# Replacements in a nanobody designed against 3-hydroxyisobutyrate dehydrogenase

The target was 3-hydroxyisobutyrate dehydrogenase from Chloroflexota, possibly a single domain of it.

Target sequence: MDLSTNSPTAIRRIHDMCAEKGVTVLDAPVSGGTYGAAAATLAVMVGGDKSVYDRMKPTLDAIGSHVVYCGPIGNGMVCKICNNLLSMGIGVLMTEALTMGVKAGVDLATLADVIANSTGGNKRPN

Starting nanobody, numbered sequentially along the chain: QVQLVESGGGLVQAGDSLRLSCAASGRTFSSGIMGWFRQALGKEREFVAVINLRSGRTYYTDSVKGRFTISRDNAKNTVYLQMNSLKPEDTAVYYCARINLEILAGLILIYGKDYWGQGTQVTVSS

A model of the two together, with the target as the first chain:
Amino acid sequence: MDLSTNSPTAIRRIHDMCAEKGVTVLDAPVSGGTYGAAAATLAVMVGGDKSVYDRMKPTLDAIGSHVVYCGPIGNGMVCKICNNLLSMGIGVLMTEALTMGVKAGVDLATLADVIANSTGGNKRPN
Amino acid sequence: QVQLVESGGGLVQAGDSLRLSCAASGRTFSSGIMGWFRQALGKEREFVAVINLRSGRTYYTDSVKGRFTISRDNAKNTVYLQMNSLKPEDTAVYYCARINLEILAGLILIYGKDYWGQGTQVTVSS
Repeated sequence: MDLSTNSPTAIRRIHDMCAEKGVTVLDAPVSGGTYGAAAATLAVMVGGDKSVYDRMKPTLDAIGSHVVYCGPIGNGMVCKICNNLLSMGIGVLMTEALTMGVKAGVDLATLADVIANSTGGNKRPN
Repeated sequence: QVQLVESGGGLVQAGDSLRLSCAASGRTFSSGIMGWFRQALGKEREFVAVINLRSGRTYYTDSVKGRFTISRDNAKNTVYLQMNSLKPEDTAVYYCARINLEILAGLILIYGKDYWGQGTQVTVSS
């Protein structure tokens, strides 16, 4: 089974099916991409039974640097979906903003530098 | 039955080095998380260094980064912790552990039993 699904509903169903077979499931999607992996700064957004999360916390801390309990099973994926919506939306908006500025006659490199050093440059590496 | 046997602990002075070994008997582990946790007197157990047995990726708690190195020898079914520049704050009982889980596409599947060693005392005098 490919568990790369981004559906909280599918995750909750998998959780219930696995529980019938004695397998405990946590959804634990990560955020941080290439920078997160390289710097060991992955945010791990955990959904599942709180008592299971608490028991596993030391182990989770070993694989993620920012481990956050998000609530019942599937809620970790909800948090990831929300973050991905913002991340994807910011990318589209950046493209539109750069296009608008260039059409208005602003040099692209100048515009990009201004944005990177202003509030529109949200999620700077530092 | 699987047993984890730690060795290499002892009394040393600040600045010294020790190498801990954890030999697994009973079967070979090819997946999961294996490594070292420690518990100082009056404190909760914390992770120190772990290695993902499938990927070989290593993780360290911040206080030991640059001083401790975890490694493995699959042929001997053994995991090592090289501890350099030891400090009095490193004084603890060090436990070897193998955590029985799979990380699959944003899910953590917990199946079977975790294994813990009996612990080995490391004491660093100031």

All structures and outcomes below are model-based predictions, and none was tested experimentally.

## L104H

Leu104, in the binder's CDR3, had no steady target contact. The binder with L104H was predicted to be a hit comparable to the starting design, which remained the running best. Histidine made no steady contact either, suggesting that this side chain mattered little.

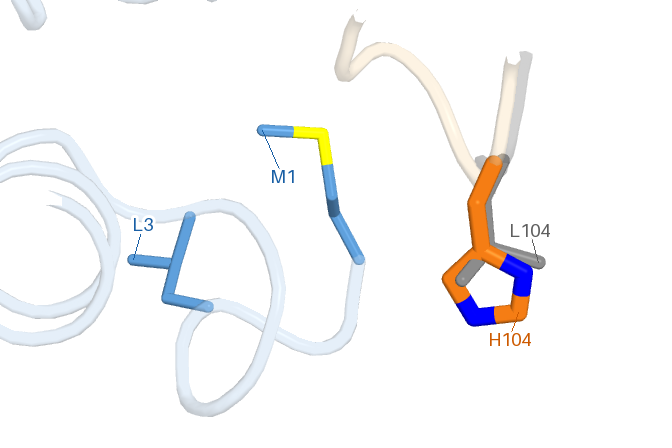
L104H near target Met1 and Leu3, with the old side chain gray, the new one orange and target residues blue. Here and below, any dashes link polar atoms that lie close in one sampled model; a bond that most other predictions lack is treated as absent in the text.

## I108P

CDR3 Ile108 formed a backbone hydrogen bond with target strand residue Leu26 and rested against Ala28. As a result of I108P, predicted affinity decreased. The mutant could not be placed reliably. Proline lacks an amide hydrogen and probably disrupted pairing with the strand.

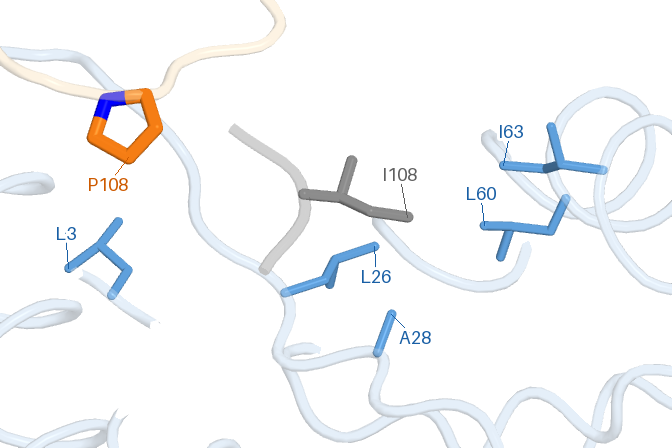
I108P overlaid on the earlier pose, with target Leu26, Ala28 and Ile63.

## G106I

The backbone of CDR3 Gly106 was hydrogen-bonded to that of target Ala28. Under G106I, modelled affinity moved downward. No convincing binding mode emerged. Isoleucine branches at its β-carbon, which may have crowded the backbone where it met the target.

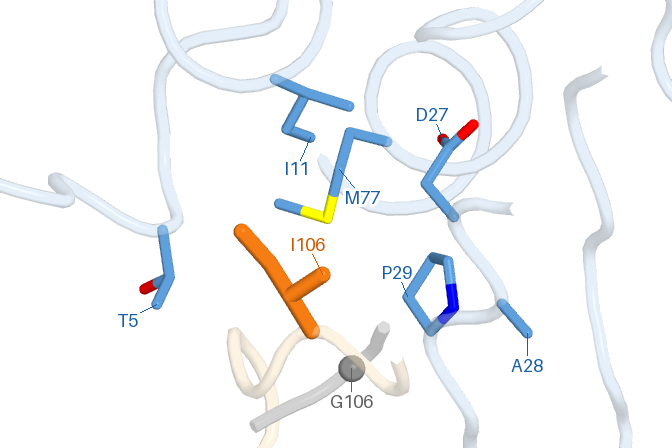
G106I with target Asp27, Ala28, Pro29 and Met77.

## I33N

Ile33, in CDR1, had no persistent contact with the target. With I33N, predicted binding got worse. The mutant's position on the target became uncertain. Contacts did not explain this, although isoleucine may have supported neighbouring binder loops.

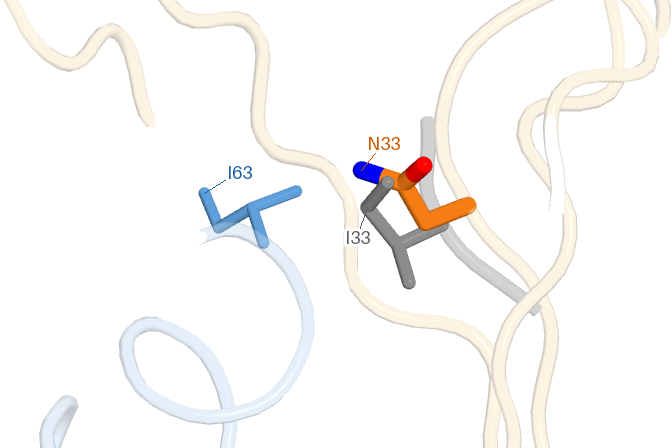
I33N overlaid on the earlier pose, with target Ile63.

## A105S

CDR3 Ala105 did not consistently touch the target. The A105S binder was computed to be on a par with the running best and was not retained. Serine only grazed target Thr5 and Asn6, apparently too lightly to matter.

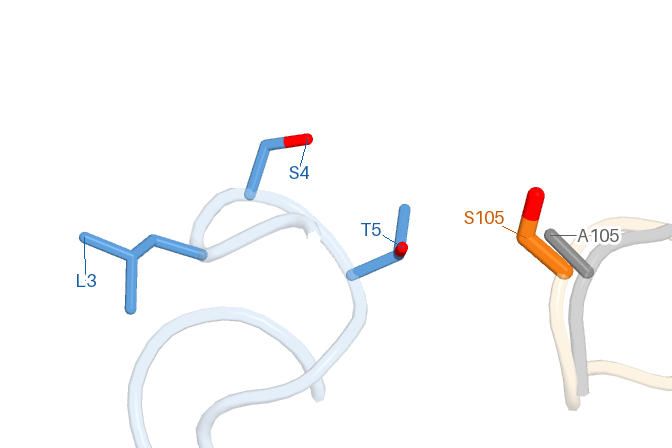
A105S with target Leu3, Ser4 and Thr5.

## L109N

CDR3 Leu109 lay against Val25 in the target strand. As a result of L109N, expected affinity fell. No dependable complex was obtained, probably because a small polar amide was a poor partner for valine's hydrocarbon surface.

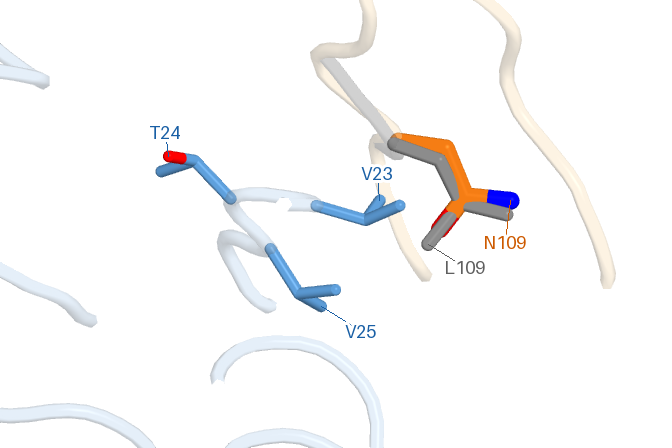
L109N with target Val23, Thr24 and Val25.

## I110Q

CDR3 Ile110 shared a backbone hydrogen bond with target Thr24 and nestled among Thr24, Leu26 and helical Met56. Under I110Q, predicted affinity moved downward. The binder lost its well-defined placement. Glutamine could supply the same backbone bond, so the likelier problem was its polar group in a largely hydrophobic site.

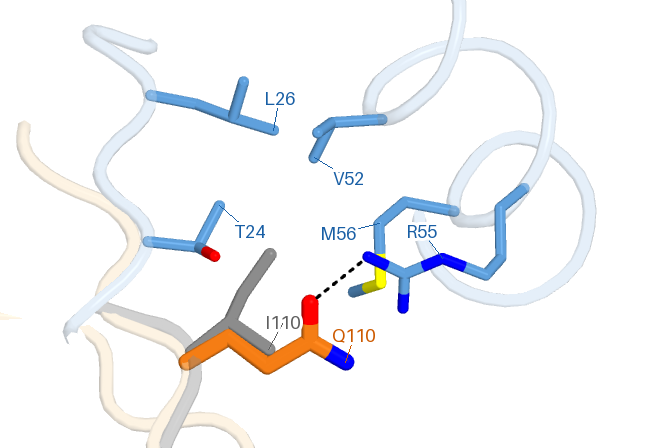
I110Q with target Thr24, Leu26 and Met56.

## G112P

Gly112, late in CDR3, made no steady target contact. When it came to G112P, modelled binding got better, and this mutant became the running best. Proline met target loop residue Gly22, and its ring may have stiffened CDR3 in a suitable shape.

Contacts also shifted along the target helix. Binder Phe47 and Tyr59 gained Pro58 and lost Ala62, Tyr59 also lost Ile63, and binder Arg57 gained Ala62. The benefit therefore need not have been purely local.

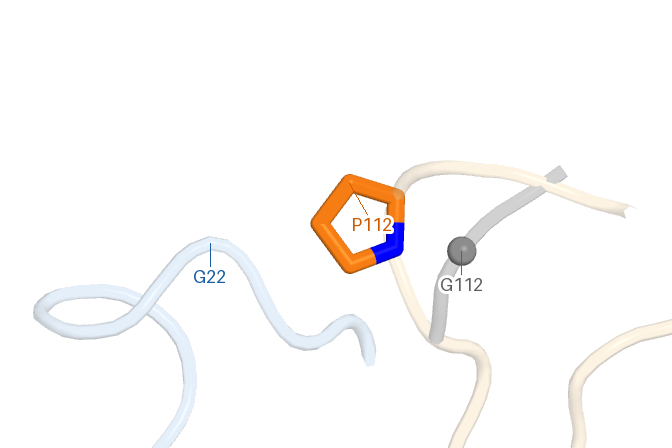
G112P with target Gly22.

## R57M

CDR2 Arg57 hydrogen-bonded to the backbone of target Asp61 and Gly64 and contacted Ala62 and Ser65. The binder with R57M was predicted to be a far weaker hit than the running best. Its docking was unresolved. Methionine is also long but cannot donate side-chain hydrogen bonds, which probably anchored arginine to carbonyls at the helix end.

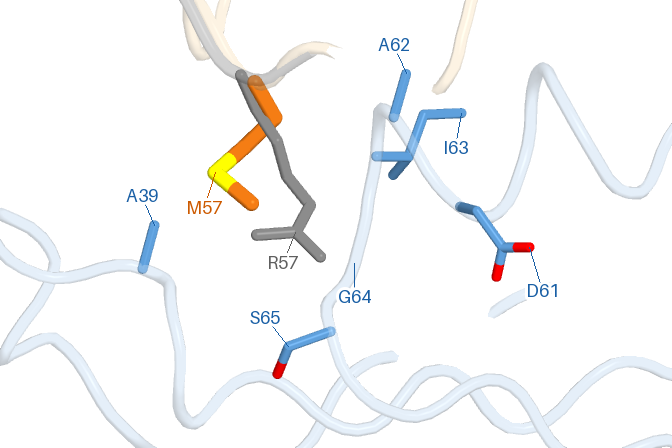
R57M overlaid on the earlier pose, with target Asp61, Ala62, Gly64 and Ser65.

## I99V

In the running best, CDR3 Ile99 only brushed target Met56 and Thr59. As a result of I99V, computed affinity decreased sharply. No trustworthy pose remained. Such light contacts hardly explained so large a loss, though valine may have been too short to reach the helix.

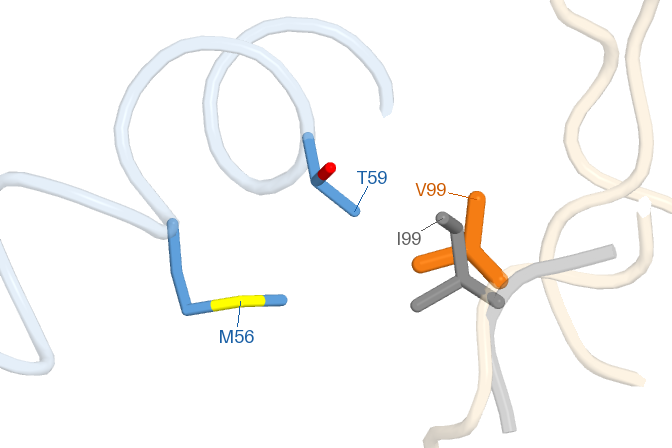
I99V with target Met56 and Thr59.

## I99R

The same Ile99, lightly touching target Met56 and Thr59, was next replaced by arginine. Under I99R, predicted affinity moved upward, and the replacement joined G112P in the running best. Arginine lay along Met56 and hydrogen-bonded to Thr59 and the backbone of target Arg55. Its reach and hydrogen bonds apparently outweighed the nearby like charge of Arg55.

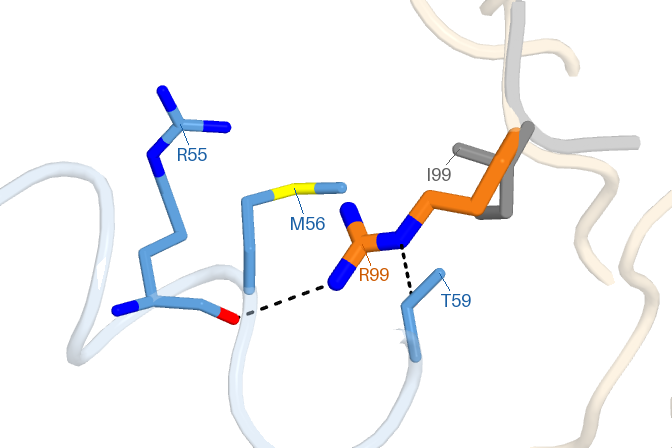
I99R with target Arg55, Met56 and Thr59.

## G106M

Binder Gly106 still held its backbone bond to target Ala28. With G106M, expected binding stayed about where it was, and glycine was kept. Methionine preserved the bond and added contacts with target Asn6, Pro29 and Met77, to no evident advantage. It may have fitted better than isoleucine because it is unbranched, although the two were tested in different backgrounds.

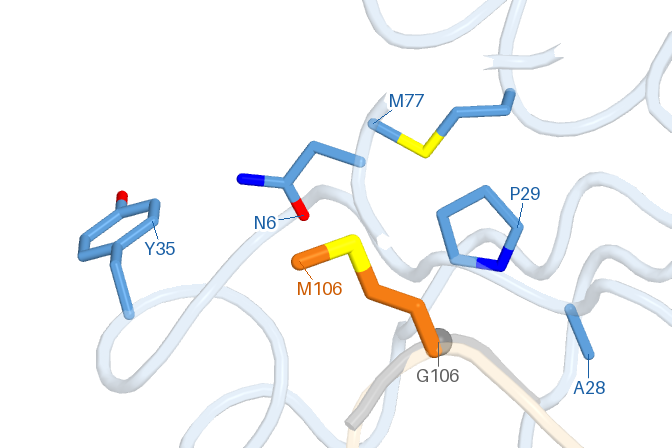
G106M with target Asn6, Ala28, Pro29 and Met77.

## L101N

CDR3 Leu101 made only glancing contact with target Met56 and Thr59. The L101N binder was modelled as a much weaker hit than the running best. Asparagine had no steady contact, and binder Arg99 lost its hydrogen bond to Thr59, while binder Ile33 gained contact with target Ala62. Leucine may have helped to hold CDR3, including Arg99, in position.

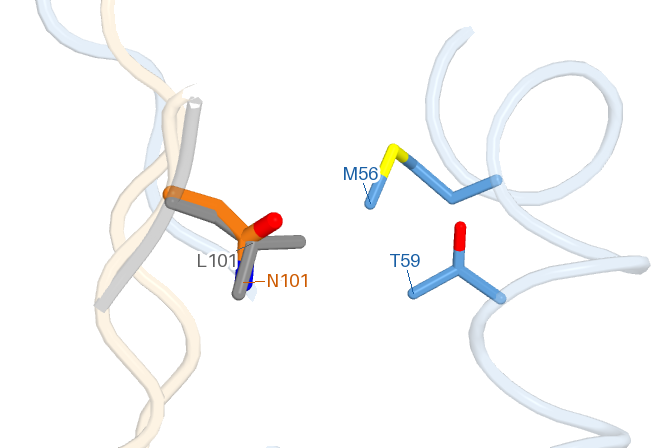
L101N with target Met56 and Thr59.

## Y59Q

CDR2 Tyr59 leaned against Pro58 and Asp61 on the target helix. As a result of Y59Q, predicted affinity increased, and the running best became Y59Q/I99R/G112P. Glutamine kept only the Asp61 contact, so added contacts did not account for the gain. A flexible polar chain may have suited this spot better than a rigid ring.

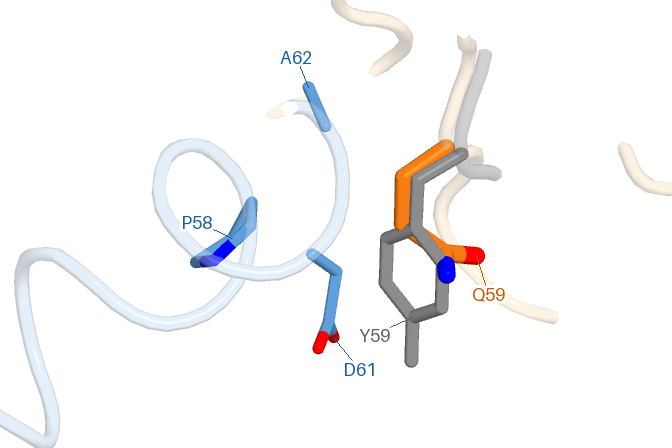
Y59Q with target Pro58, Asp61 and Ala62.

## G106M in the Y59Q background

Binder Gly106, bonded as before to the backbone of target Ala28, was again replaced by methionine. Under G106M, computed affinity scarcely moved, and the running best stood. The bond persisted, and methionine touched target Pro29 and Met77, again suggesting that this surface offered little to gain.

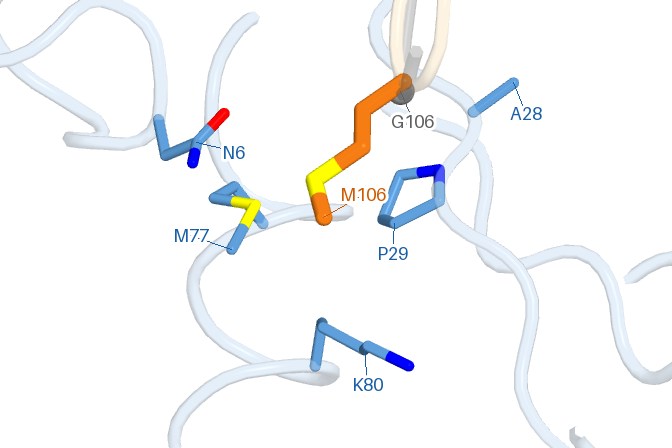
G106M with target Ala28, Pro29 and Met77.

## Q59R

Binder Gln59 rested against target Asp61. When it came to Q59R, predicted binding stayed roughly where it was, so glutamine was retained. Arginine kept the contact and added a salt bridge to Asp61. The cost of stripping water from both charges may have offset their attraction.

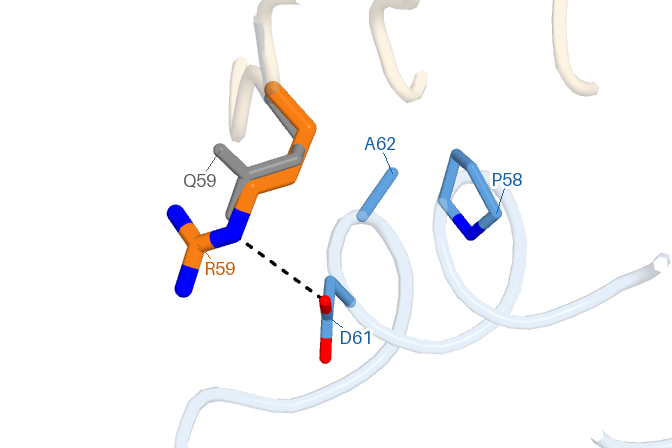
Q59R with target Pro58, Asp61 and Ala62.

## P112V

Binder Pro112 sat against target Gly22. The binder with P112V was expected to be a far weaker hit than the running best. Valine contacted target Met56 instead. Binder Gly106 lost its backbone bond to Ala28, Leu107 lost contact with Asp27, and Arg57 lost a contact with Gly64. These distant changes suggested that proline shaped the loop in a way that neither glycine nor valine could.

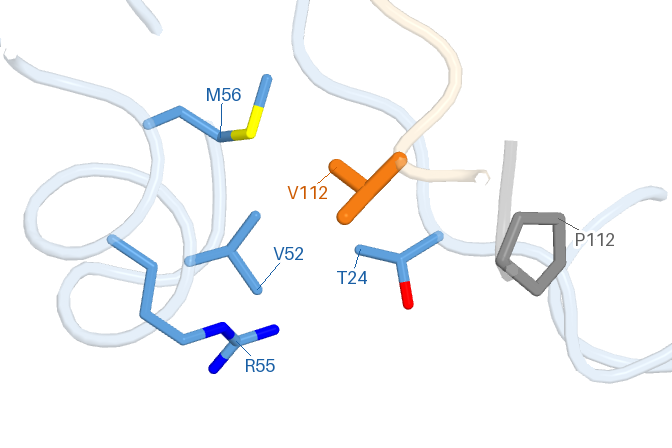
P112V with the earlier binder overlaid on the new pose, showing target Thr24, Arg55 and Met56.

## G106A

Binder Gly106 contributed only its backbone bond to target Ala28. As a result of G106A, modelled affinity essentially held, and the running best was unchanged. Alanine maintained the bond and touched target Pro29, consistent with tolerance for unbranched side chains.

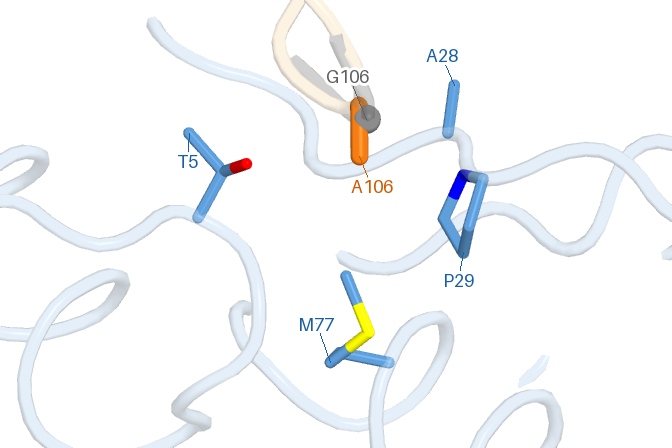
G106A with target Ala28 and Pro29.

## Final design and target preferences

The best design overall was Y59Q/I99R/G112P. It was predicted to bind far better than the starting nanobody, with a confidently modelled interface.

Final sequence: QVQLVESGGGLVQAGDSLRLSCAASGRTFSSGIMGWFRQALGKEREFVAVINLRSGRTQYTDSVKGRFTISRDNAKNTVYLQMNSLKPEDTAVYYCARRNLEILAGLILIYPKDYWGQGTQVTVSS

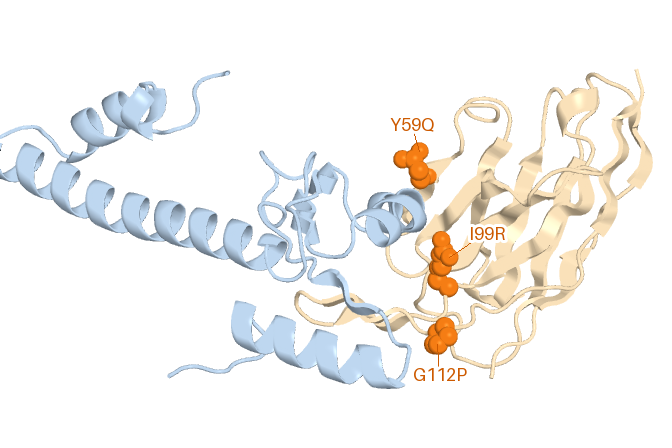
The final complex, with the target pale blue, the binder pale orange and the side chains that differ from the start as orange spheres.

The predictions favored a CDR3 running along the target's strand, with binder residues 106, 108 and 110 forming backbone hydrogen bonds to target Ala28, Leu26 and Thr24. Hydrophobic side chains suited this stretch: binder Leu107 met Ile11, Ile14 and Asp27, Leu109 met Val23, and Ile110 met Leu26 and Met56. Position 106 accepted glycine, alanine or methionine, and proline was preferred at 112.

Along the target helix, the predictions favored long hydrogen-bond donors: binder Arg99 for Thr59, and binder Arg57 for the backbone of Asp61 and Gly64. At binder position 59, glutamine was preferred to tyrosine, and a salt bridge brought no further gain. Binder positions 104 and 105 tolerated the polar residues tried.

The predictions argued against proline at binder position 108, isoleucine at 106, methionine at 57, valine at 99 or 112, and polar amides at 109 or 110. They also favored keeping Ile33 and Leu101, which appeared to matter more than their sparse target contacts suggested.